The target was a VRR-NUC domain-containing protein from a Bacteroidota bacterium.

Target sequence: MKKPWTKVPESDIETYLVEAVKDIGGECIKGNAHNSRGMPDRIAILPKGLVVFIEVKRPGLKPRPNQRVRIKRFRKMGHTAVYVNTYGMIDALIRWMQRQMADRRVVGTEQVCNRMTCNERITIPWKEHVEKLYT

Starting nanobody, numbered sequentially along the chain: QVQLQESGGGLVQPGGSLRLSCAASGSISSYSIMGWYRQTPGNQRELVATIYSTDIRYYADSLKGRFTISRENAENTVYLQMNSLKPEDTAIYYCKYFVKDRGSGFHIYWGQGTQVTVSS

Folding the sequences together gives this model.
């Protein structure tokens, strides 16, 4: 795909993102916008419990006002929410994701379940953790 | 245009080793991702390993350190060293190149695949 940057459609940016996330072991699923205006277009689900909300735009465009409000709200809740509109921004985002996964500061489900308050005196109501309690 | 040439597949006994290589003809930018996927009949291609132009690497968790991806920058070639092979590693292995050109374009190229068979 040899296009001038000004004519790259949003779908090309999105395809690049989806494939790049797959290449680092993730899944880049569509955000569902049924009852939630401004929901980012994509949710990257990555190893080590990393989740990133991603708004995809064609080059030169930025998120609309309602999308910016949602991104800011997600960030205030402690989530990573970004937008991308060039292949270069996606490359930078992918490198950032790889460093986060290598850093291992993102808490996995097993680590949360193995904390003293999770597994010892307060029985977790989730049946999926019962096996660890009986070993 | 980039063309990919895979080699190094074949039949090997459990516990054995193989080295796959994939050479690209054409220009590959420093932002290229090169990698290997594998596929068994009736299933989607699954990620094995990838390497960025900066030598940052990723491996699927199922490999548990048995496989090593590397590349030769001057030749635009990616390698997959596969050690301690198991019957479950039997698959067609495909190389994949993310190639950026000097313009604003990108291309995704797949090799034609090389068969790896692990059996006694």
């Amino acid at each position: 795909m040899k296009k001038p940057w000004t004519k790259v459609p949003e779908s090309d940016i999105e395809t690049y993102l989806v494939e790049a996330v797959k290449d680092i072991g993730g899944e880049c699923i569509k955000g569902n916008a049924h009852n939630s205006r401004g929901m980012p277009d994509r949710i990257a689900i990555l190893p080590k419990g990393l989740v990133v909300f991603i708004e995809v735009k064609r080059p030169g465009l930025k998120p609309r006002p309602n999308q910016r409000v949602r991104i800011k709200r997600f960030r205030k809740m402690g989530h990573t929410a970004v937008y991308v509109n060039t292949y270069g921004m996606i490359d930078a985002l992918i490198r950032w994701m790889q460093r986060q996964m290598a850093d291992r500061r993102v808490v996995g489900t097993e680590q949360v379940c193995n904390r003293m308050t999770c597994n010892e005196r307060i029985t977790i109501p989730w049946k999926e953790h019962v096996e660890k309690l009986y070993t | 245009q980039v063309q990919l040439q895979e080699s190094g597949g074949g039949l090997v006994q459990p516990g054995g080793s193989l080295r796959l290589s994939c050479a690209a003809s054409g220009s590959i930018s420093s932002y290229s991702i090169m990698g290997w996927y594998r596929q068994t009949p009736g299933n989607q291609r699954e990620l094995v390993a990838t390497i960025y132009s900066t030598d940052i690497r990723y491996y699927a968790d199922s490999l548990k350190g048995r496989f090593t991806i590397s590349r030769e920058n001057a030749e635009n070639t990616v390698y997959l060293q596969m050690n301690s092979l198991k019957p479950e590693d039997t698959a067609i292995y495909y190389c994949k190149y993310f190639v950026k050109d000097r313009g604003s374009g990108f291309h995704i190229y797949w090799g034609q695949g090389t068969q790896v068979t692990v059996s006694s």

Every structure and binding outcome described here was computed rather than measured.

The first mutant carried K96N, which replaced a lysine in the binder's CDR3 with a shorter, neutral amide. The lysine had no assignable partners, because the starting design could not be placed reliably on the target. The predicted effect was negative. The mutant's placement was also uncertain, so no contact explained the result, and the starting sequence remained the working design.

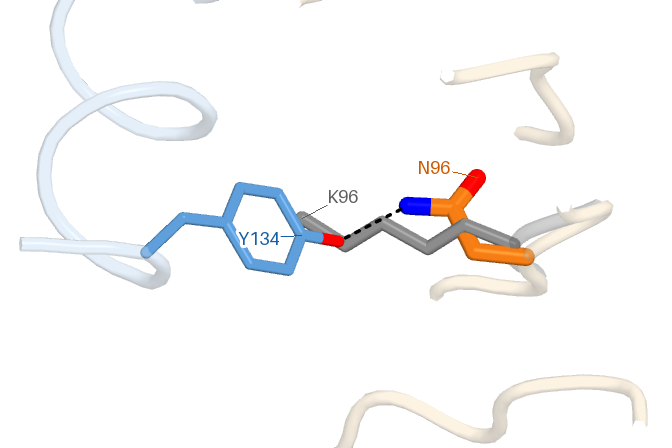
K96N is shown near target Y134, with the old binder laid onto the new pose, the old side chain in gray, the new one in orange and the target residue in blue. Throughout, dashed lines are the polar contacts of just the one model drawn; the text goes by what most predictions agree on, which may be fewer bonds.

T50D and Y58F in CDR2 were combined with F106Y in CDR3, again at positions with no defined partners. Together they were predicted to be damaging and were dropped. No dependable binding mode emerged, and the added charge could not be separated from the changes in aromatic hydroxyls.

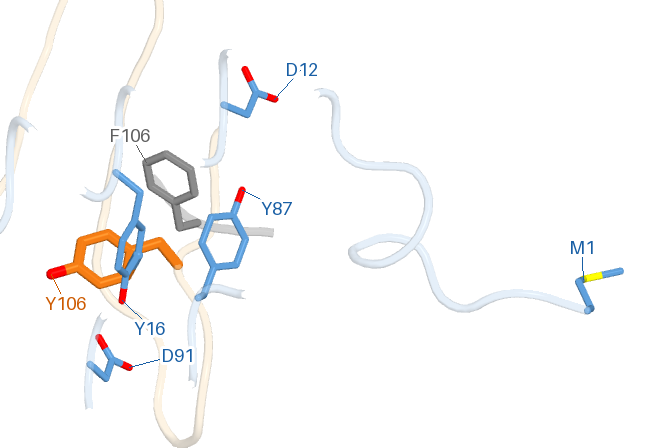
F106Y is shown with target M1, D12, Y16, Y87 and D91.

K96T, F98H and F106M replaced a lysine and two phenylalanines in CDR3, all still without assignable contacts. The prediction deteriorated, and the working design stayed as it was. With the binder's position still unresolved, no structural reason could be given.

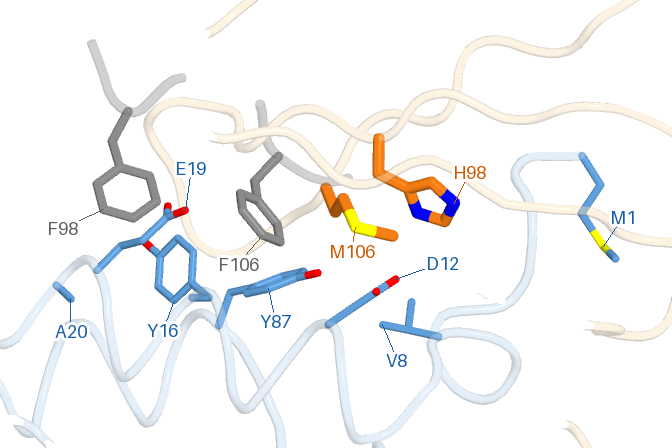
F106M and F98H appear with target residues including D12, Y16, E19 and Y87.

K96V exchanged the same unplaced lysine for a small, branched hydrophobic residue. This mutation was predicted to be damaging and was not kept. The binding mode remained uncertain, although the similar results for asparagine and valine suggested that lysine's charge or length was useful.

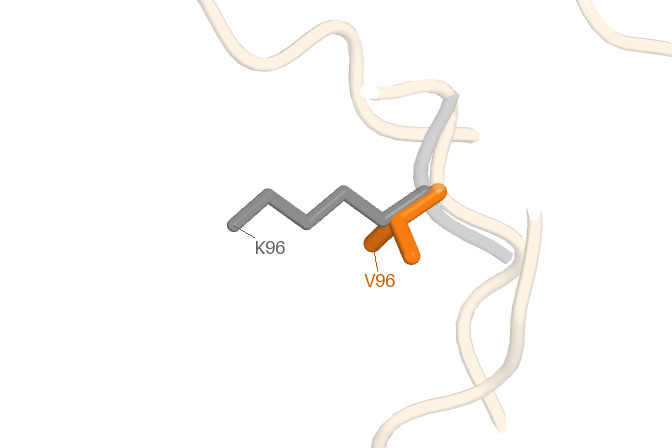
K96V is shown with the old binder laid onto the new pose and no target residue near enough to draw.

R57I replaced a CDR2 arginine, whose partners were likewise undefined, with isoleucine. The modelled interface improved greatly, and this mutant became the working design. The binder now took a definite position, with the backbone of I57 hydrogen-bonded to target Q98. Since a backbone bond does not require isoleucine, the benefit was probably indirect: the branched side chain may have favored an extended backbone, or removing the charge may have eased the approach to the target.

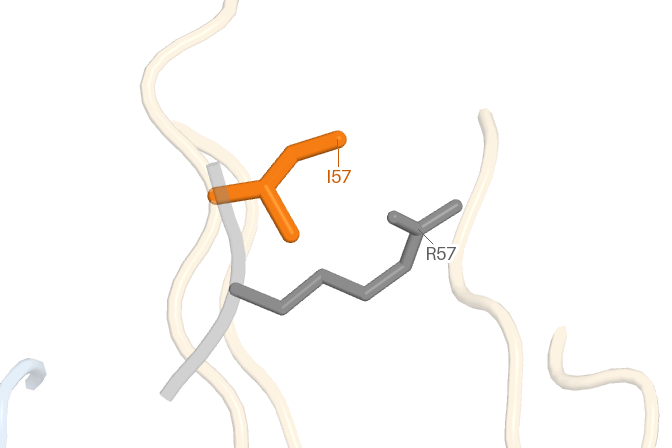
R57I is shown with no target residue within drawing range.

G105P changed a CDR3 glycine that only grazed target D12. The predicted effect was positive, and the proline was carried forward. It made equally little contact with D12, while elsewhere binder Y52 came to rest against target D23. Proline restricts the backbone far more than glycine does, so it may have helped by steadying the loop.

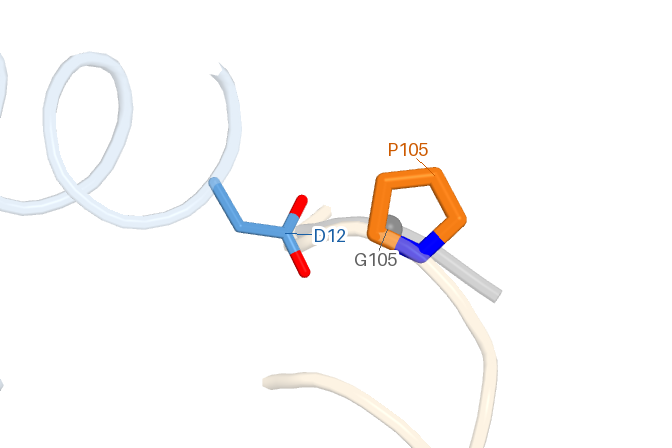
G105P is drawn beside target D12.

F106L altered the neighboring phenylalanine, which lay against target Y16 and Y87. The modelled interface deteriorated sharply, so F106 was retained. With leucine, the binder could no longer be placed reliably. Hydrophobic character alone was apparently insufficient, and the two target tyrosines probably suited a broad, flat ring.

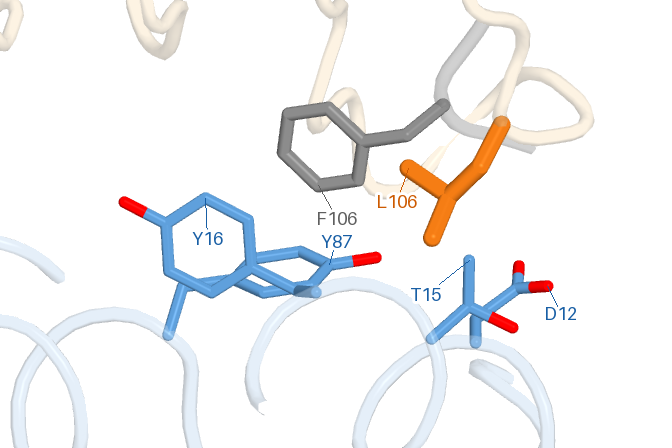
F106L is shown with target D12, T15, Y16 and Y87.

F98L made the same exchange at a CDR3 ring that contacted T15, Y16 and E19 along a target helix. It was predicted to be strongly damaging and was set aside. Leucine reached only Y16. Binder K100 gained contacts with target Y16 and Y87 and a salt bridge to D91, but binder Y31 lost target Y87 and G88, and binder I33 lost target A20. The smaller side chain seemed to cover too little of the helix and to disturb the fit of CDR1.

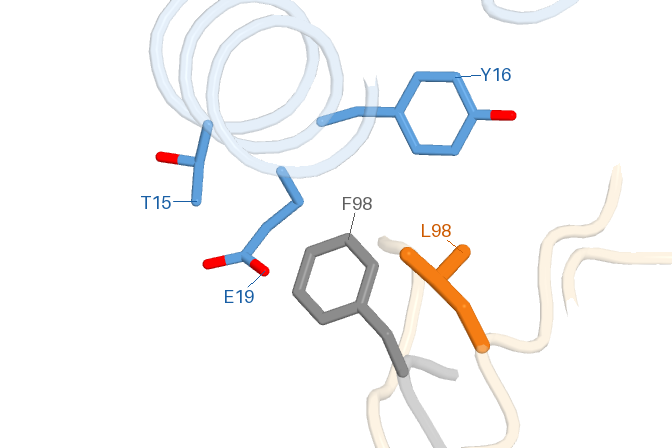
F98L appears with target T15, Y16 and E19.

F98G removed that side chain altogether from its place against target T15, Y16 and E19. The predicted effect was strongly negative, and the working design kept F98. Glycine made no persistent contact. Binder Y52 gained hydrogen bonds to target Y16 and D91, while binder Y31 parted from target G88 and D91, and binder I33 from target A20. Both substitutions at position 98 thus suggested that the ring helped to seat the neighboring loops.

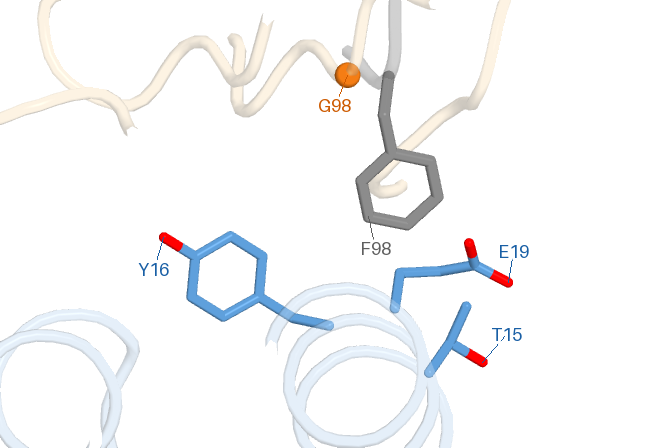
F98G is drawn with target T15, Y16 and E19.

Another mutant combined Y52F and Y58N in CDR2 with D101P in CDR3. Binder Y52 had touched target A20, D23, I24 and I94 and hydrogen-bonded to the A20 backbone. Binder Y58 had rested on target I24 and G25, whereas D101 had no lasting partner. The combination was predicted to be advantageous, and all three mutations entered the working design. F52 kept target A20, I24 and I94, N58 kept I24, and P101 made no stable contact. Binder F106 also spread onto target D12 and T15. Phenylalanine plausibly suited its largely nonpolar patch, and proline may have shaped CDR3, but no mutation could be credited individually.

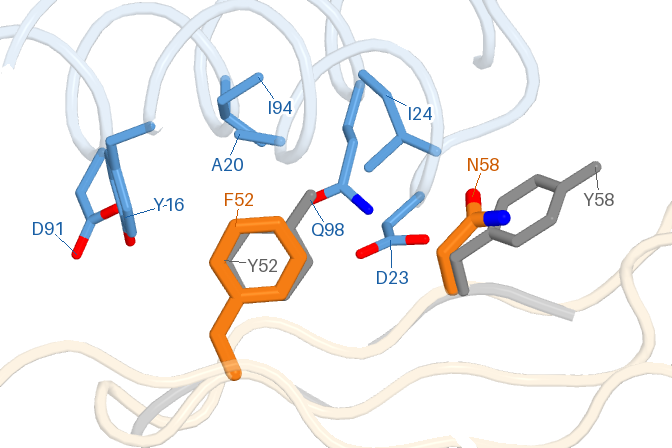
Y52F and Y58N are shown with target residues including A20, D23, I24 and I94.

Y31A, I57N and K100Y changed one residue in each CDR. Binder Y31 had contacted target Y16, Y87 and D91, I57 had made the backbone bond to target Q98, and K100 had formed a salt bridge with target D12. The modelled interface deteriorated greatly, and the mutant was discarded. A31 had no consistent partner, and N57 only brushed Q98. Y100 took over the former partners of Y31 and hydrogen-bonded to D91. The binder shifted, separating its I33 from target Y16 and D23 and its F52 from target A20. The new tyrosine apparently could not make up for the combined losses, although their separate costs were unknown.

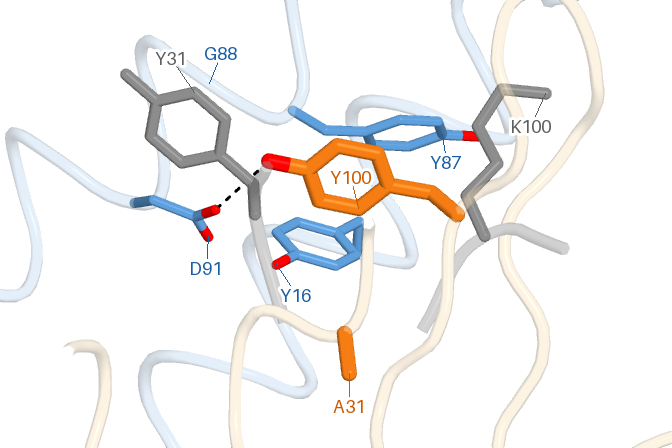
K100Y and Y31A appear with target Y16, Y87, G88 and D91, with the old binder laid onto the new pose.

F106V replaced the ring that now spanned target D12, T15, Y16 and Y87. The predicted effect was negative, and phenylalanine stayed. Valine held D12 and T15 but reached neither tyrosine, and binder K96 moved its packing from target E19 to D23. As with leucine, the likely cost was the loss of aromatic packing. The penalty was smaller here, but the two mutations were made in different working designs and could not be compared directly.

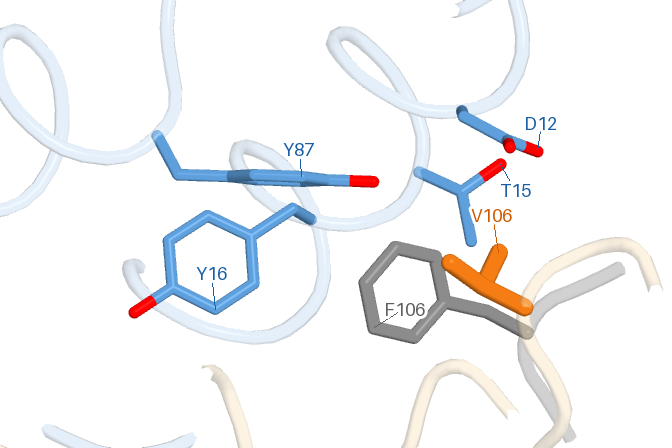
F106V is shown with target D12, T15, Y16 and Y87.

K96D, F98L and F106L were made together. Binder K96 had formed salt bridges with target E19 and D23, while the two rings had covered target D12, T15, Y16, E19 and Y87. This set was predicted to be severely damaging and was not adopted. No reliable binding mode remained. Each leucine had already been harmful alone, and aspartate probably added repulsion from the target's acidic side chains, though its share was not isolated.

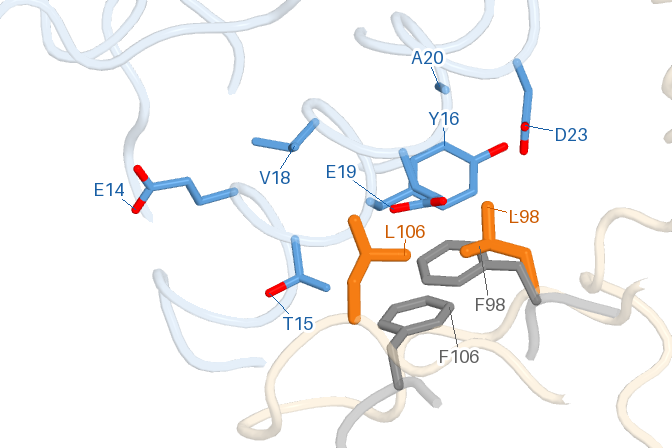
F106L and F98L are shown near target residues including T15, Y16 and E19, with the mutant laid onto the earlier design's pose.

Y31W in CDR1 was joined by T54D and N58W in CDR2. Binder Y31 had lain against target Y16, Y87 and D91, and binder N58 against target I24. T54 had hydrogen-bonded to target D91 and, through its own backbone, to R95. The predicted effect was strongly negative, leaving the working design unchanged. In a shifted pose, D54 formed a salt bridge with R95, and W58 contacted target I24, P47 and M101 and bonded to the I24 backbone. However, W31 had no steady partner, and binder I33 and F52 both lost target A20. The bulkier rings, or an acid placed near D91, may have displaced the binder from a better overall fit.

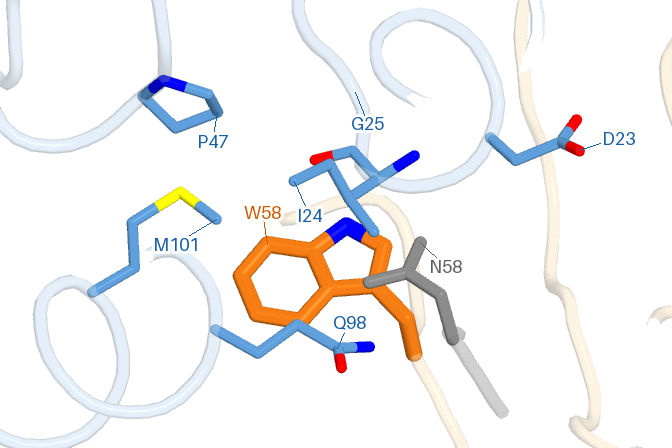
N58W is drawn with target D23, I24, G25, P47, Q98 and M101.

T50Y enlarged a CDR2 threonine that sat against target D23 and hydrogen-bonded to its backbone. The modelled interface deteriorated, and threonine was kept. Tyrosine still touched and hydrogen-bonded to D23, but the binder's framework residues Y37 and L47 lost their contacts with that aspartate, and binder K96 lost its packing against target E19. The large ring probably crowded a site shared by several binder residues.

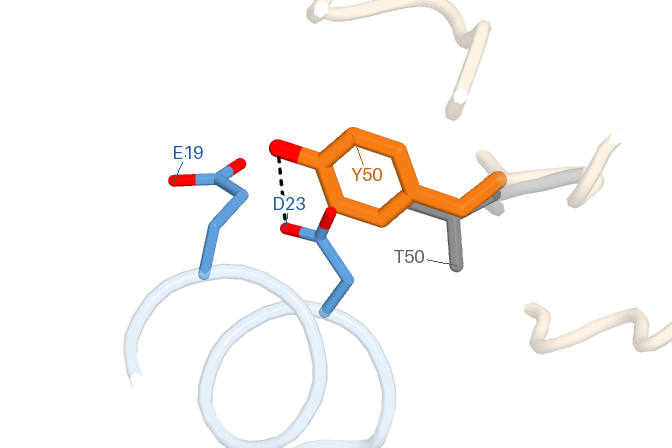
T50Y appears beside target E19 and D23.

The best design overall carried Y52F, R57I, Y58N, D101P and G105P. Its modelled interface was well defined and greatly improved over the start.

Final sequence: QVQLQESGGGLVQPGGSLRLSCAASGSISSYSIMGWYRQTPGNQRELVATIFSTDIINYADSLKGRFTISRENAENTVYLQMNSLKPEDTAIYYCKYFVKPRGSPFHIYWGQGTQVTVSS

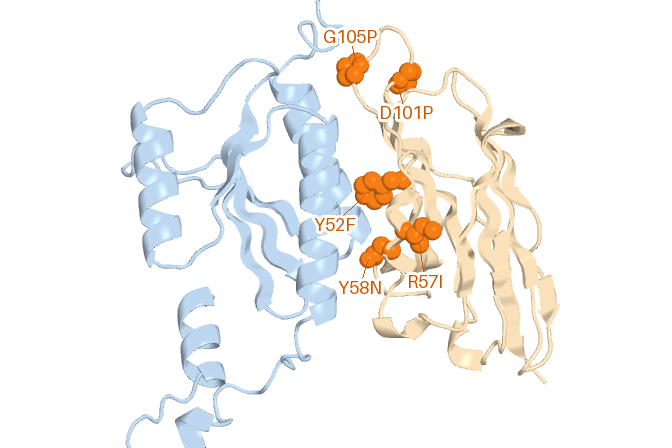
The whole final complex is shown with the target in pale blue, the binder in pale orange and the side chains that differ from the start as orange spheres.

The predictions favored a binder that covered the target's helical surface around Y16 and Y87 with aromatic rings. The clearest evidence was for phenylalanine at binder positions 98 and 106, where every single substitution was damaging. Binder Y31 shared this surface, although it was changed only in combinations. Beside it, binder I33, F52 and I56 supplied nonpolar packing across the region around target A20, I24 and I94.

The target's acidic residues were met by positive or hydrogen-bonding groups: binder K96 paired with E19 and D23, binder K100 with D12, binder T50 and Y37 with D23, and binder T54 with D91. Framework D61 added a salt bridge to target K48. Isoleucine at 57 and proline at 105 were each favored individually, perhaps for their influence on backbone shape.

The predictions disfavored shrinking the CDR3 rings, giving up the lysine at 96 and putting a bulky ring at 50. They also disfavored combinations that gained new contacts while pulling binder I33 and F52 away from their partners on the target helix.